# Antibody mutations against a Desulfocurvibacter africanus cold-shock DNA-binding domain protein

Target sequence: MNPLSMPDHPSQTNIAGKAPKRRGVVVWFHERRGYGFIRDETGEDVFVSWPDILRPGFKTLAQGEQVTFTLKPGEGGRKAAEVVPLQPSAEPPPHTVNS

Starting Fv, with heavy chain (HC) and light chain (LC) each numbered sequentially: VH: DVQLQESGPSLVKPSQTLSLTCSVTGDSISNKYWSWIRKFPGNRLEYMGYVKDKGNTYYNPSLKSRISITRDTSKNQYYLDLNSVTTEDTATYYCANGLLDYWGQGTLVTVSA VL: DIVLTQSPATLSVTPGNSVSLSCRASQSVLIILHWYQQKSHESPRLLIKFADERASGIPSRFSGSGSGTDFTLSINSVETEDFGMYFCQQDLGDPDTFGGGTKLEIK

Here is the predicted structure of the unmutated complex.
Amino acid sequence: MNPLSMPDHPSQTNIAGKAPKRRGVVVWFHERRGYGFIRDETGEDVFVSWPDILRPGFKTLAQGEQVTFTLKPGEGGRKAAEVVPLQPSAEPPPHTVNS
Amino acid sequence: DVQLQESGPSLVKPSQTLSLTCSVTGDSISNKYWSWIRKFPGNRLEYMGYVKDKGNTYYNPSLKSRISITRDTSKNQYYLDLNSVTTEDTATYYCANGLLDYWGQGTLVTVSA
Amino acid sequence: DIVLTQSPATLSVTPGNSVSLSCRASQSVLIILHWYQQKSHESPRLLIKFADERASGIPSRFSGSGSGTDFTLSINSVETEDFGMYFCQQDLGDPDTFGGGTKLEIK
């Protein structure tokens, strides 16, 4: 178990299209609107939309699902790309609001 | 290539039901969200609602008692019914997909005063 | 309903100059703010989604920025085909709502 420390390669983040992989947990995903948020390892929320989810079939995420992702460049806040579930499974049950 | 096209009457009398059809080509309407939007004179746009399948609909609360959105997968069409119209329902009506990145060309419906 | 207020209502510009259009939300919409263009006799065309992502086929002179309540659409070096109406739209809250629009016209 490695504690949080400086990255081994601090200059790697400047490679175009090769942002470092990150881990996170899905906070919520709005199935019908096709977007949601992932909480990263620092506790920050990162936006995700369905086109960026790398999953066959219906592209959705479940609350609490563990994922890897990269960050998109841009000024509209932190957005995830290449979102891959760590535990691929059959279709999870729909996320329930207020339950 | 997804294409949507509205059809229906261009003139409806007050108190009647406005009924429109959206014909979708280039994709199946099954298991996807399909929307209706209208634009009033003066360029105000209003999201009216969507349908995905039976029992999975959303209607703008401003229209909830008057609006129904349905579909027929065998015809690859979905429909708008707006009851009890008034002249304030005069608008250009658009069908669109759920993400609002594909729109029909729009159809002007006038409610005669 | 979340109210989107666009300003200015009308913006006159000489082709080749750059402009910025404002959209302000009555409450935070996070980054769930989209921009549409509508030219005369056409349906709306999606330009920018999620505050800053250009839709497919949209020229790079269009860009978006902002988060929360304040959003900007920028058009760098306006071309004659860019004149028309511009609308912002949010879909974080129900119902989806649109701004009142900005008319971009030739000066």

All structures and binding outcomes here were predicted by computer, not measured.

## Target K79, the aromatic strands and the arginine loop

LC I32L/D52N scored far below the starting design, which served as the template. LC I32 in CDR-L1 had rested against target Y35 and F47, while LC D52 in CDR-L2 lay beside target G76 and formed a salt bridge with target K79. The variant could not be placed reliably, and either the reshaped hydrophobic side chain or the missing charge could have been responsible.

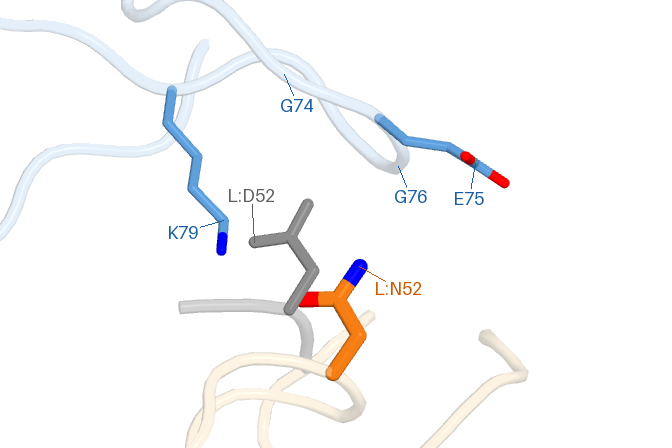
LC D52N near target G76 and K79, with the old side chain gray, the new one orange and target residues blue. These views use one predicted model apiece and draw its polar contacts as dashes; the discussion ignores those that don't recur across predictions.

Predicted binding was weaker with HC Y50H/LC L92R. HC Y50 in CDR-H2 had leaned on target R32 and hydrogen-bonded to it, and LC L92 in CDR-L3 only grazed target R33 and Y35. The new pose was uncertain, but histidine has less reach than tyrosine, and an added arginine might be repelled by this positively charged loop.

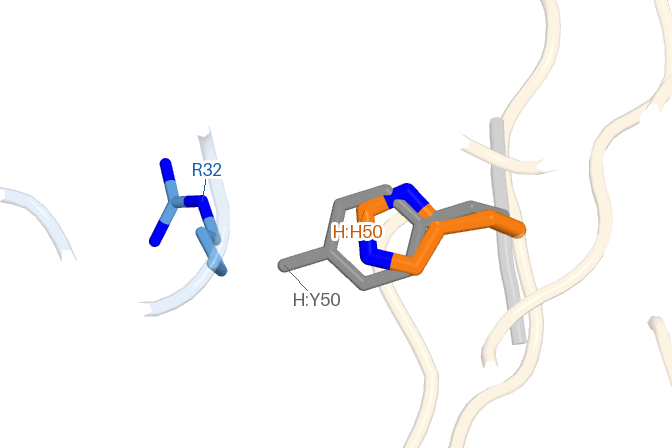
HC Y50H beside target R32, with the variant overlaid on the template's pose.

HC Y33Q/LC D94W produced a large predicted loss. HC Y33 in CDR-H1 had lain against target R32, and LC D94 in CDR-L3 made salt bridges with target R32 and R33. No dependable pose emerged. The variant took both an aromatic partner and an acidic partner away from the arginines, so their contributions could not be separated.

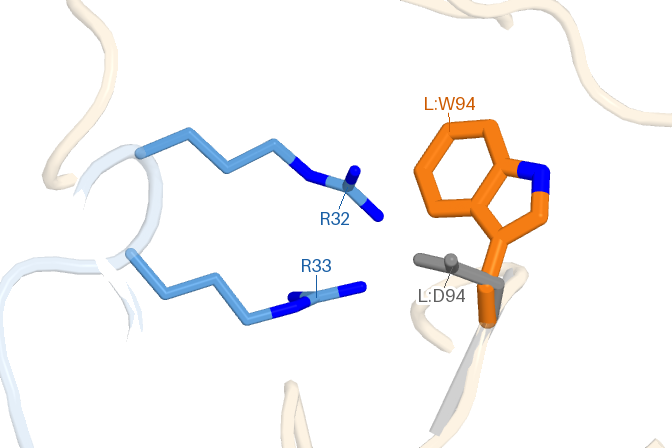
LC D94W near target R32 and R33, overlaid on the template's pose.

LC D52L alone was computed to be strongly unfavorable. Leucine is close to aspartate in size but cannot form its salt bridge with target K79. Although the resulting complex was too uncertain to read, the loss suggested that this position needed the charge.

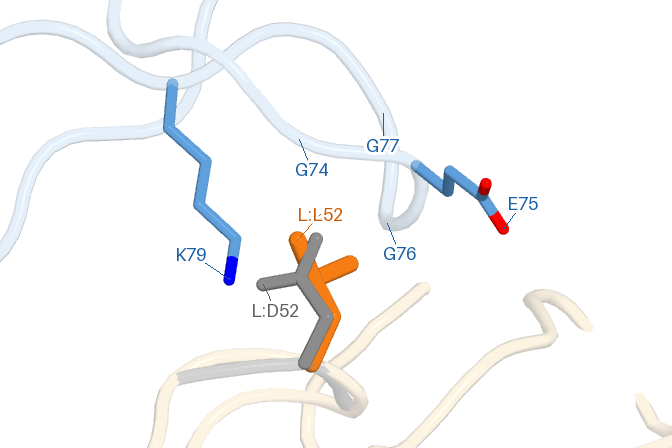
LC D52L near target G76 and K79, superimposed on the template's pose.

LC L30R/F50I was predicted to weaken binding. LC L30 in CDR-L1 had touched target F37. LC F50 in CDR-L2 nestled against target Y35, F47 and S49, with a backbone hydrogen bond to target K79. The variant had no trustworthy pose, but putting a charge beside an aromatic residue and removing a broad ring could each have spoiled the fit to these strands.

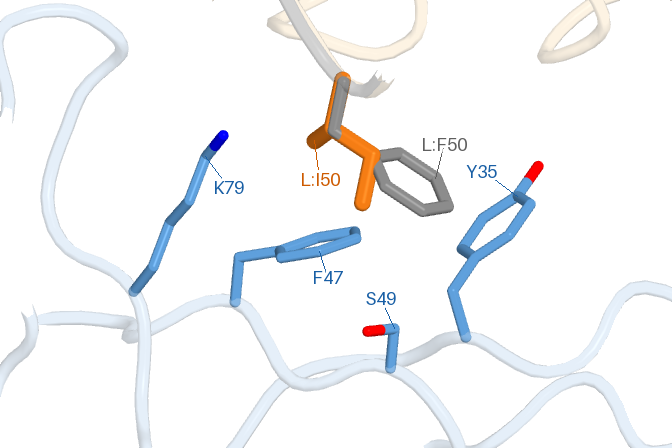
LC F50I among target Y35, F47, S49 and K79, overlaid on the template's pose.

With LC D52V, predicted binding was much weaker, and the binder's placement was again unresolved. Valine, like asparagine and leucine, offered target K79 no negative charge. The shared losses across such different side chains pointed to the salt bridge as the likely common factor.

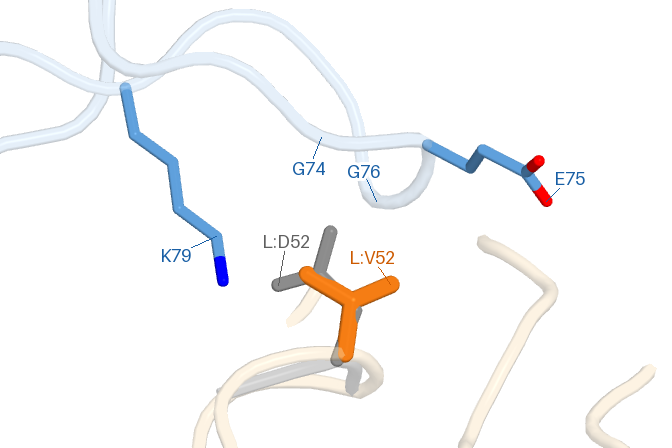
LC D52V beside target G76 and K79, shown on the template's pose.

## CDR-H2 and the LC loops

HC K52I scored far below the template. This CDR-H2 lysine had made only marginal contact with target E31, and the variant gave no reliable pose, so the contacts did not explain a loss this large. Longer-range attraction between the lysine and the glutamate may have mattered.

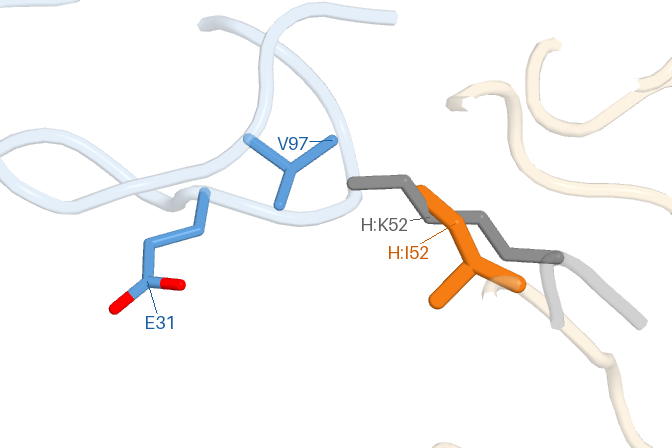
HC K52I with target E31 and V97.

A predicted loss followed HC Y50F/LC D94N. Phenylalanine lacks the hydroxyl available to HC Y50 for hydrogen bonding with target R32, and asparagine lacks the charge with which LC D94 had paired with target R32 and R33. The pose was uncertain, but these conservative mutations together suggested that shape alone did not satisfy the arginines.

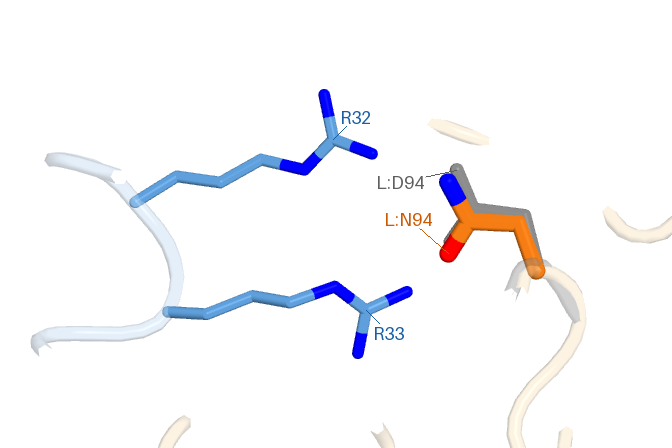
LC D94N near target R32 and R33, superimposed on the template's pose.

LC F50V was computed to be unfavorable. The original phenylalanine had spanned target Y35, F47 and S49, and the variant could not be positioned with confidence. Valine, like the earlier isoleucine, is hydrophobic but branched and smaller, so this site probably called for a flat aromatic ring.

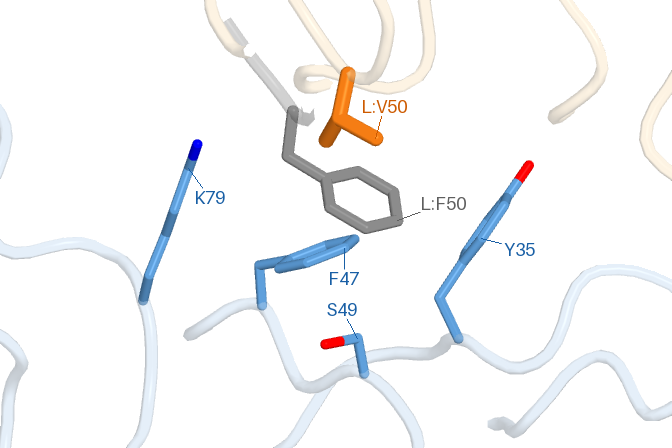
LC F50V with target Y35, F47, S49 and K79.

LC I31E/D91I was predicted to weaken binding sharply. LC I31 in CDR-L1 had lain against target F47 and K79. LC D91 in CDR-L3 touched target R33 and made backbone hydrogen bonds with target R33 and Y35. With no credible new pose, both a charge placed against an aromatic ring and an acid removed from beside an arginine remained possible causes.

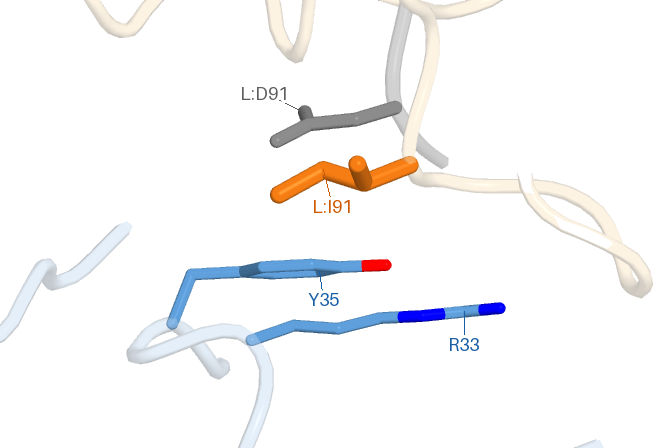
LC D91I beside target R33 and Y35.

LC L30N/D96I brought a large predicted loss and an unresolved complex. The mutations replaced the hydrophobic partner of target F37 with a polar amide and removed the CDR-L3 acid that had formed a salt bridge with target R33. Either could have contributed, and the starting design remained the template.

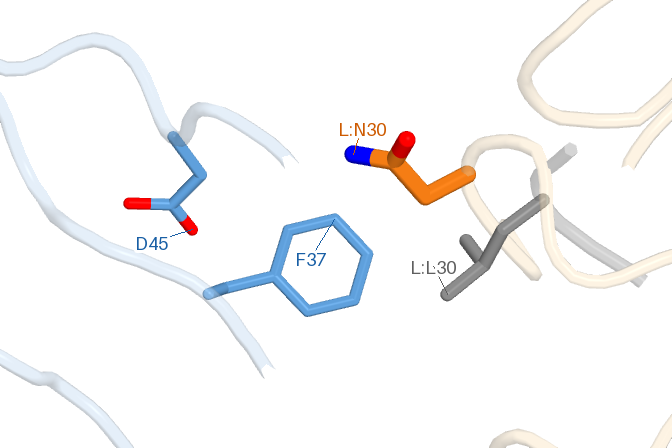
LC L30N near target F37 and D45.

## Around target R32, R33 and Y35

HC Y50E/LC L33V scored above the template and replaced it. HC E50 kept close to target R32 and exchanged the tyrosine's hydrogen bond for a salt bridge, while HC Y58 also came against that arginine. LC D94 lost its salt bridges with target R32 and R33. LC position 33 in CDR-L1 had no persistent target contact before or after, making the new acid the likelier source of the gain, though this pair did not isolate it.

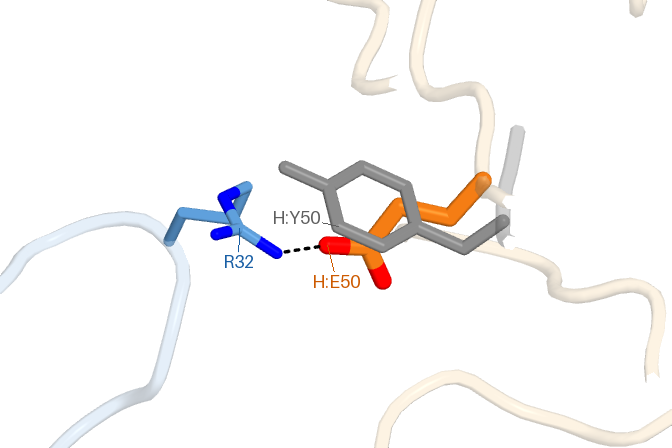
HC Y50E beside target R32.

On this new template, LC D91E/L92I weakened predicted binding. The longer LC E91 gained a salt bridge with target R33 and leaned on target Y35, but retained only the backbone hydrogen bond to the latter. LC position 92 moved from target Y35 to W28. The pose shifted, bringing LC D52 against target G76 while LC F50 left target S49 and LC G93 lost its backbone hydrogen bond to target R33. The added salt bridge apparently did not make up for the disturbed fit.

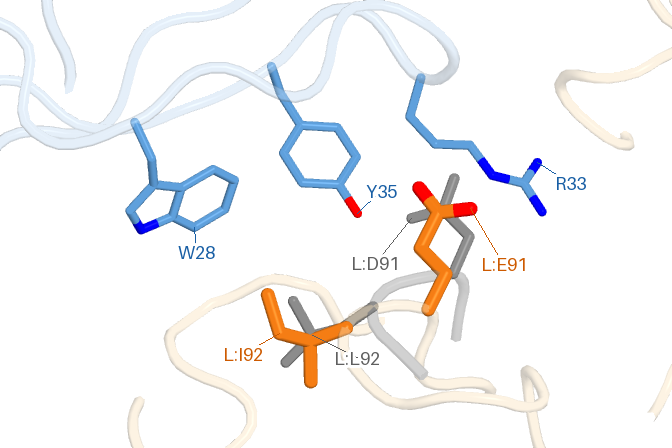
LC D91E/L92I with target W28, R33 and Y35.

LC F50Y gave a predicted gain and was carried into the template. Tyrosine kept the phenylalanine's contacts with target Y35, F47 and S49 and its backbone hydrogen bond to target K79. Retaining the ring fitted the lesson of valine and isoleucine, but the unchanged contacts did not reveal why the hydroxyl helped.

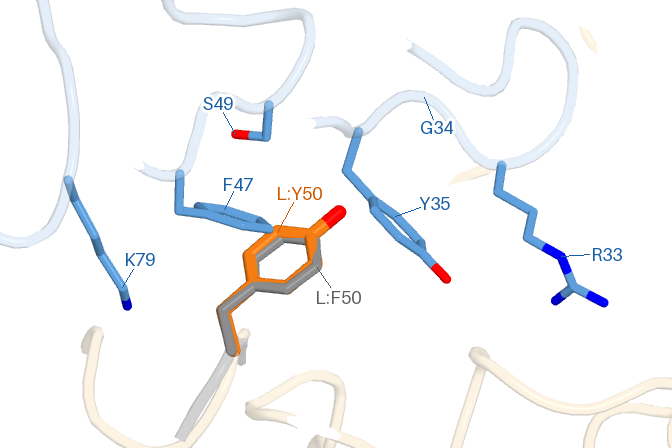
LC F50Y among target Y35, F47, S49 and K79.

The reversion HC E50Y was computed to be unfavorable. The salt bridge with target R32 became a hydrogen bond again, HC Y58 left that arginine, and LC G93 lost its backbone hydrogen bond to target R33. LC D94 recovered its salt bridges with both arginines without rescuing the outcome. This isolated glutamate's advantage over tyrosine, probably one of charge, which the earlier histidine and phenylalanine could not have supplied either.

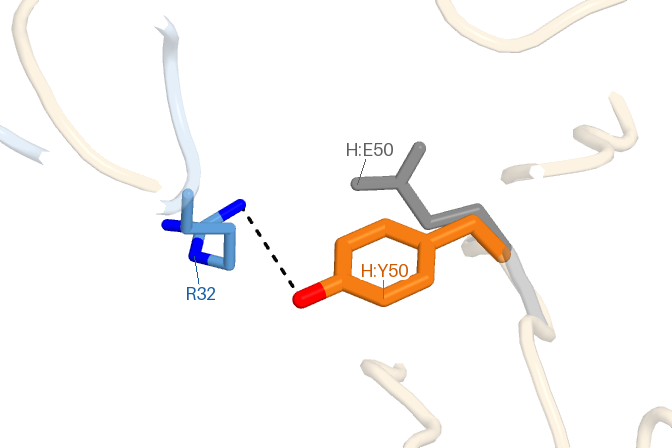
HC E50Y beside target R32, with the template overlaid on the variant's pose.

Predicted binding was much weaker after the double reversion HC E50Y/LC Y50F. HC Y50 only brushed target R32, and LC F50 retained target Y35, F47 and the backbone bond to K79 but lost target S49. HC Y58 parted from target R32, and HC L99 in CDR-H3 from target W50. Target R33 did gain a backbone hydrogen bond with LC L92 and a salt bridge with LC D94. Still, the loss exceeded that of HC E50Y alone, supporting a separate benefit from LC Y50.

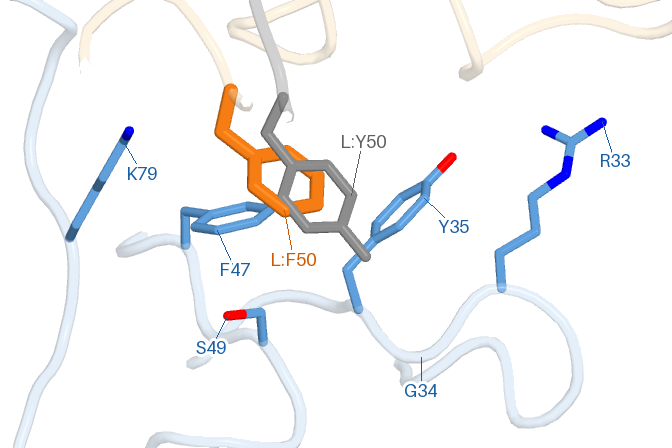
LC Y50F with target Y35, F47, S49 and K79.

## Around target F47 and K79

LC I31F/P95L was predicted to strengthen binding and became the template. LC I31 had by then touched only target F47, whereas the larger phenylalanine reached target K79 too. LC L95 in CDR-L3 grazed target R33, where proline had made no lasting contact. Elsewhere, HC Y33 met target E31, and framework residue HC Y47 displaced HC Y58 as a partner of target R32, adding a hydrogen bond. LC Y50 lost its backbone bond to target K79, and LC E53 its salt bridge with target K72. Broader aromatic contact or a relaxed CDR-L3 could have helped, but neither mutation was tested alone.

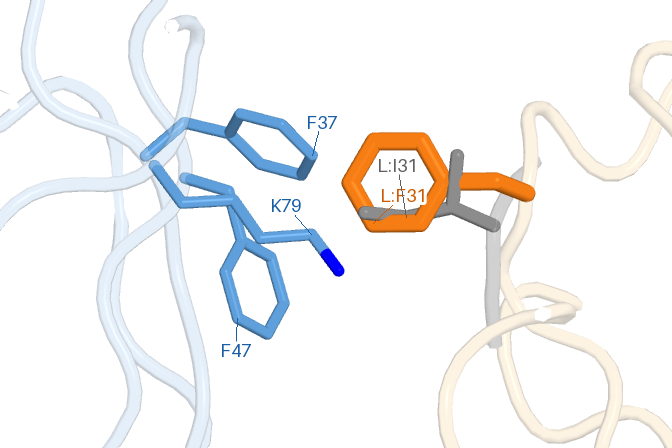
LC I31F near target F37, F47 and K79.

LC E53Q scored far below the template. This CDR-L2 glutamate had formed a salt bridge with target K79, and the variant had no dependable pose. Glutamine keeps nearly the same shape, so the missing charge was the likely cause, even with LC D52 still present.

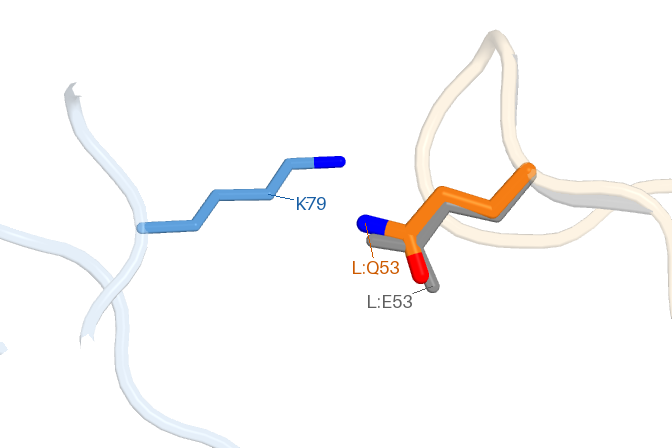
LC E53Q beside target K79, overlaid on the template's pose.

## What the predictions favor

The best design carried HC Y50E and LC I31F/L33V/F50Y/P95L. Its predicted binding was much stronger than that of the starting design, and its interface was modelled with moderate confidence.

Its sequences were: VH: DVQLQESGPSLVKPSQTLSLTCSVTGDSISNKYWSWIRKFPGNRLEYMGEVKDKGNTYYNPSLKSRISITRDTSKNQYYLDLNSVTTEDTATYYCANGLLDYWGQGTLVTVSA VL: DIVLTQSPATLSVTPGNSVSLSCRASQSVLFIVHWYQQKSHESPRLLIKYADERASGIPSRFSGSGSGTDFTLSINSVETEDFGMYFCQQDLGDLDTFGGGTKLEIK

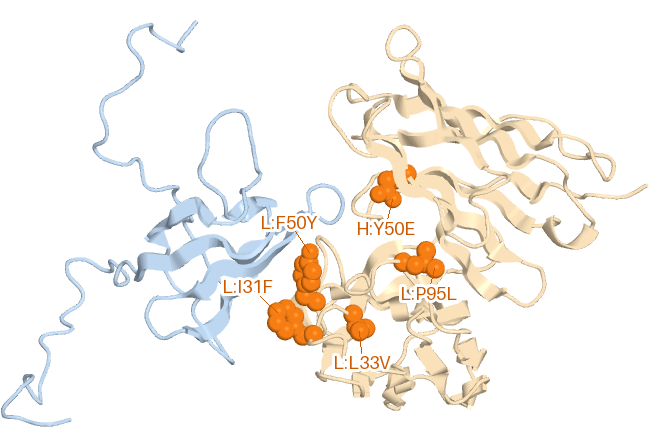
The whole final complex, with the target pale blue, the binder pale orange and side chains that differ from the start as orange spheres.

The predictions favored acids facing the target's basic loops: HC E50 at target R32, and both LC D52 and E53 at target K79. Single mutations supported each of these. In the final model, LC D96 also paired with target R32 and R33, HC Y33 and Y47 flanked target R32, and LC residues 91 to 94 held target R33 through backbone hydrogen bonds. HC K52, also worth keeping, formed a salt bridge with target E31.

The target's aromatic surface favored rings and hydrophobic side chains. LC Y50 and I32 covered target Y35 and F47, LC F31 met target F47 and K79, LC L30 met target F37, and LC L92 and HC L99 reached target W28 and W50, respectively. The clearest preference was at LC position 50, where tyrosine scored above phenylalanine, and phenylalanine above valine.

The predictions argued against neutralizing the CDR-L2 acids, making HC K52 hydrophobic or removing the ring at LC position 50. On the less certain evidence of paired mutations, they also disfavored polar or charged residues at LC positions 30 and 31, and replacing the CDR-L3 aspartates, even with a longer acid at LC position 91.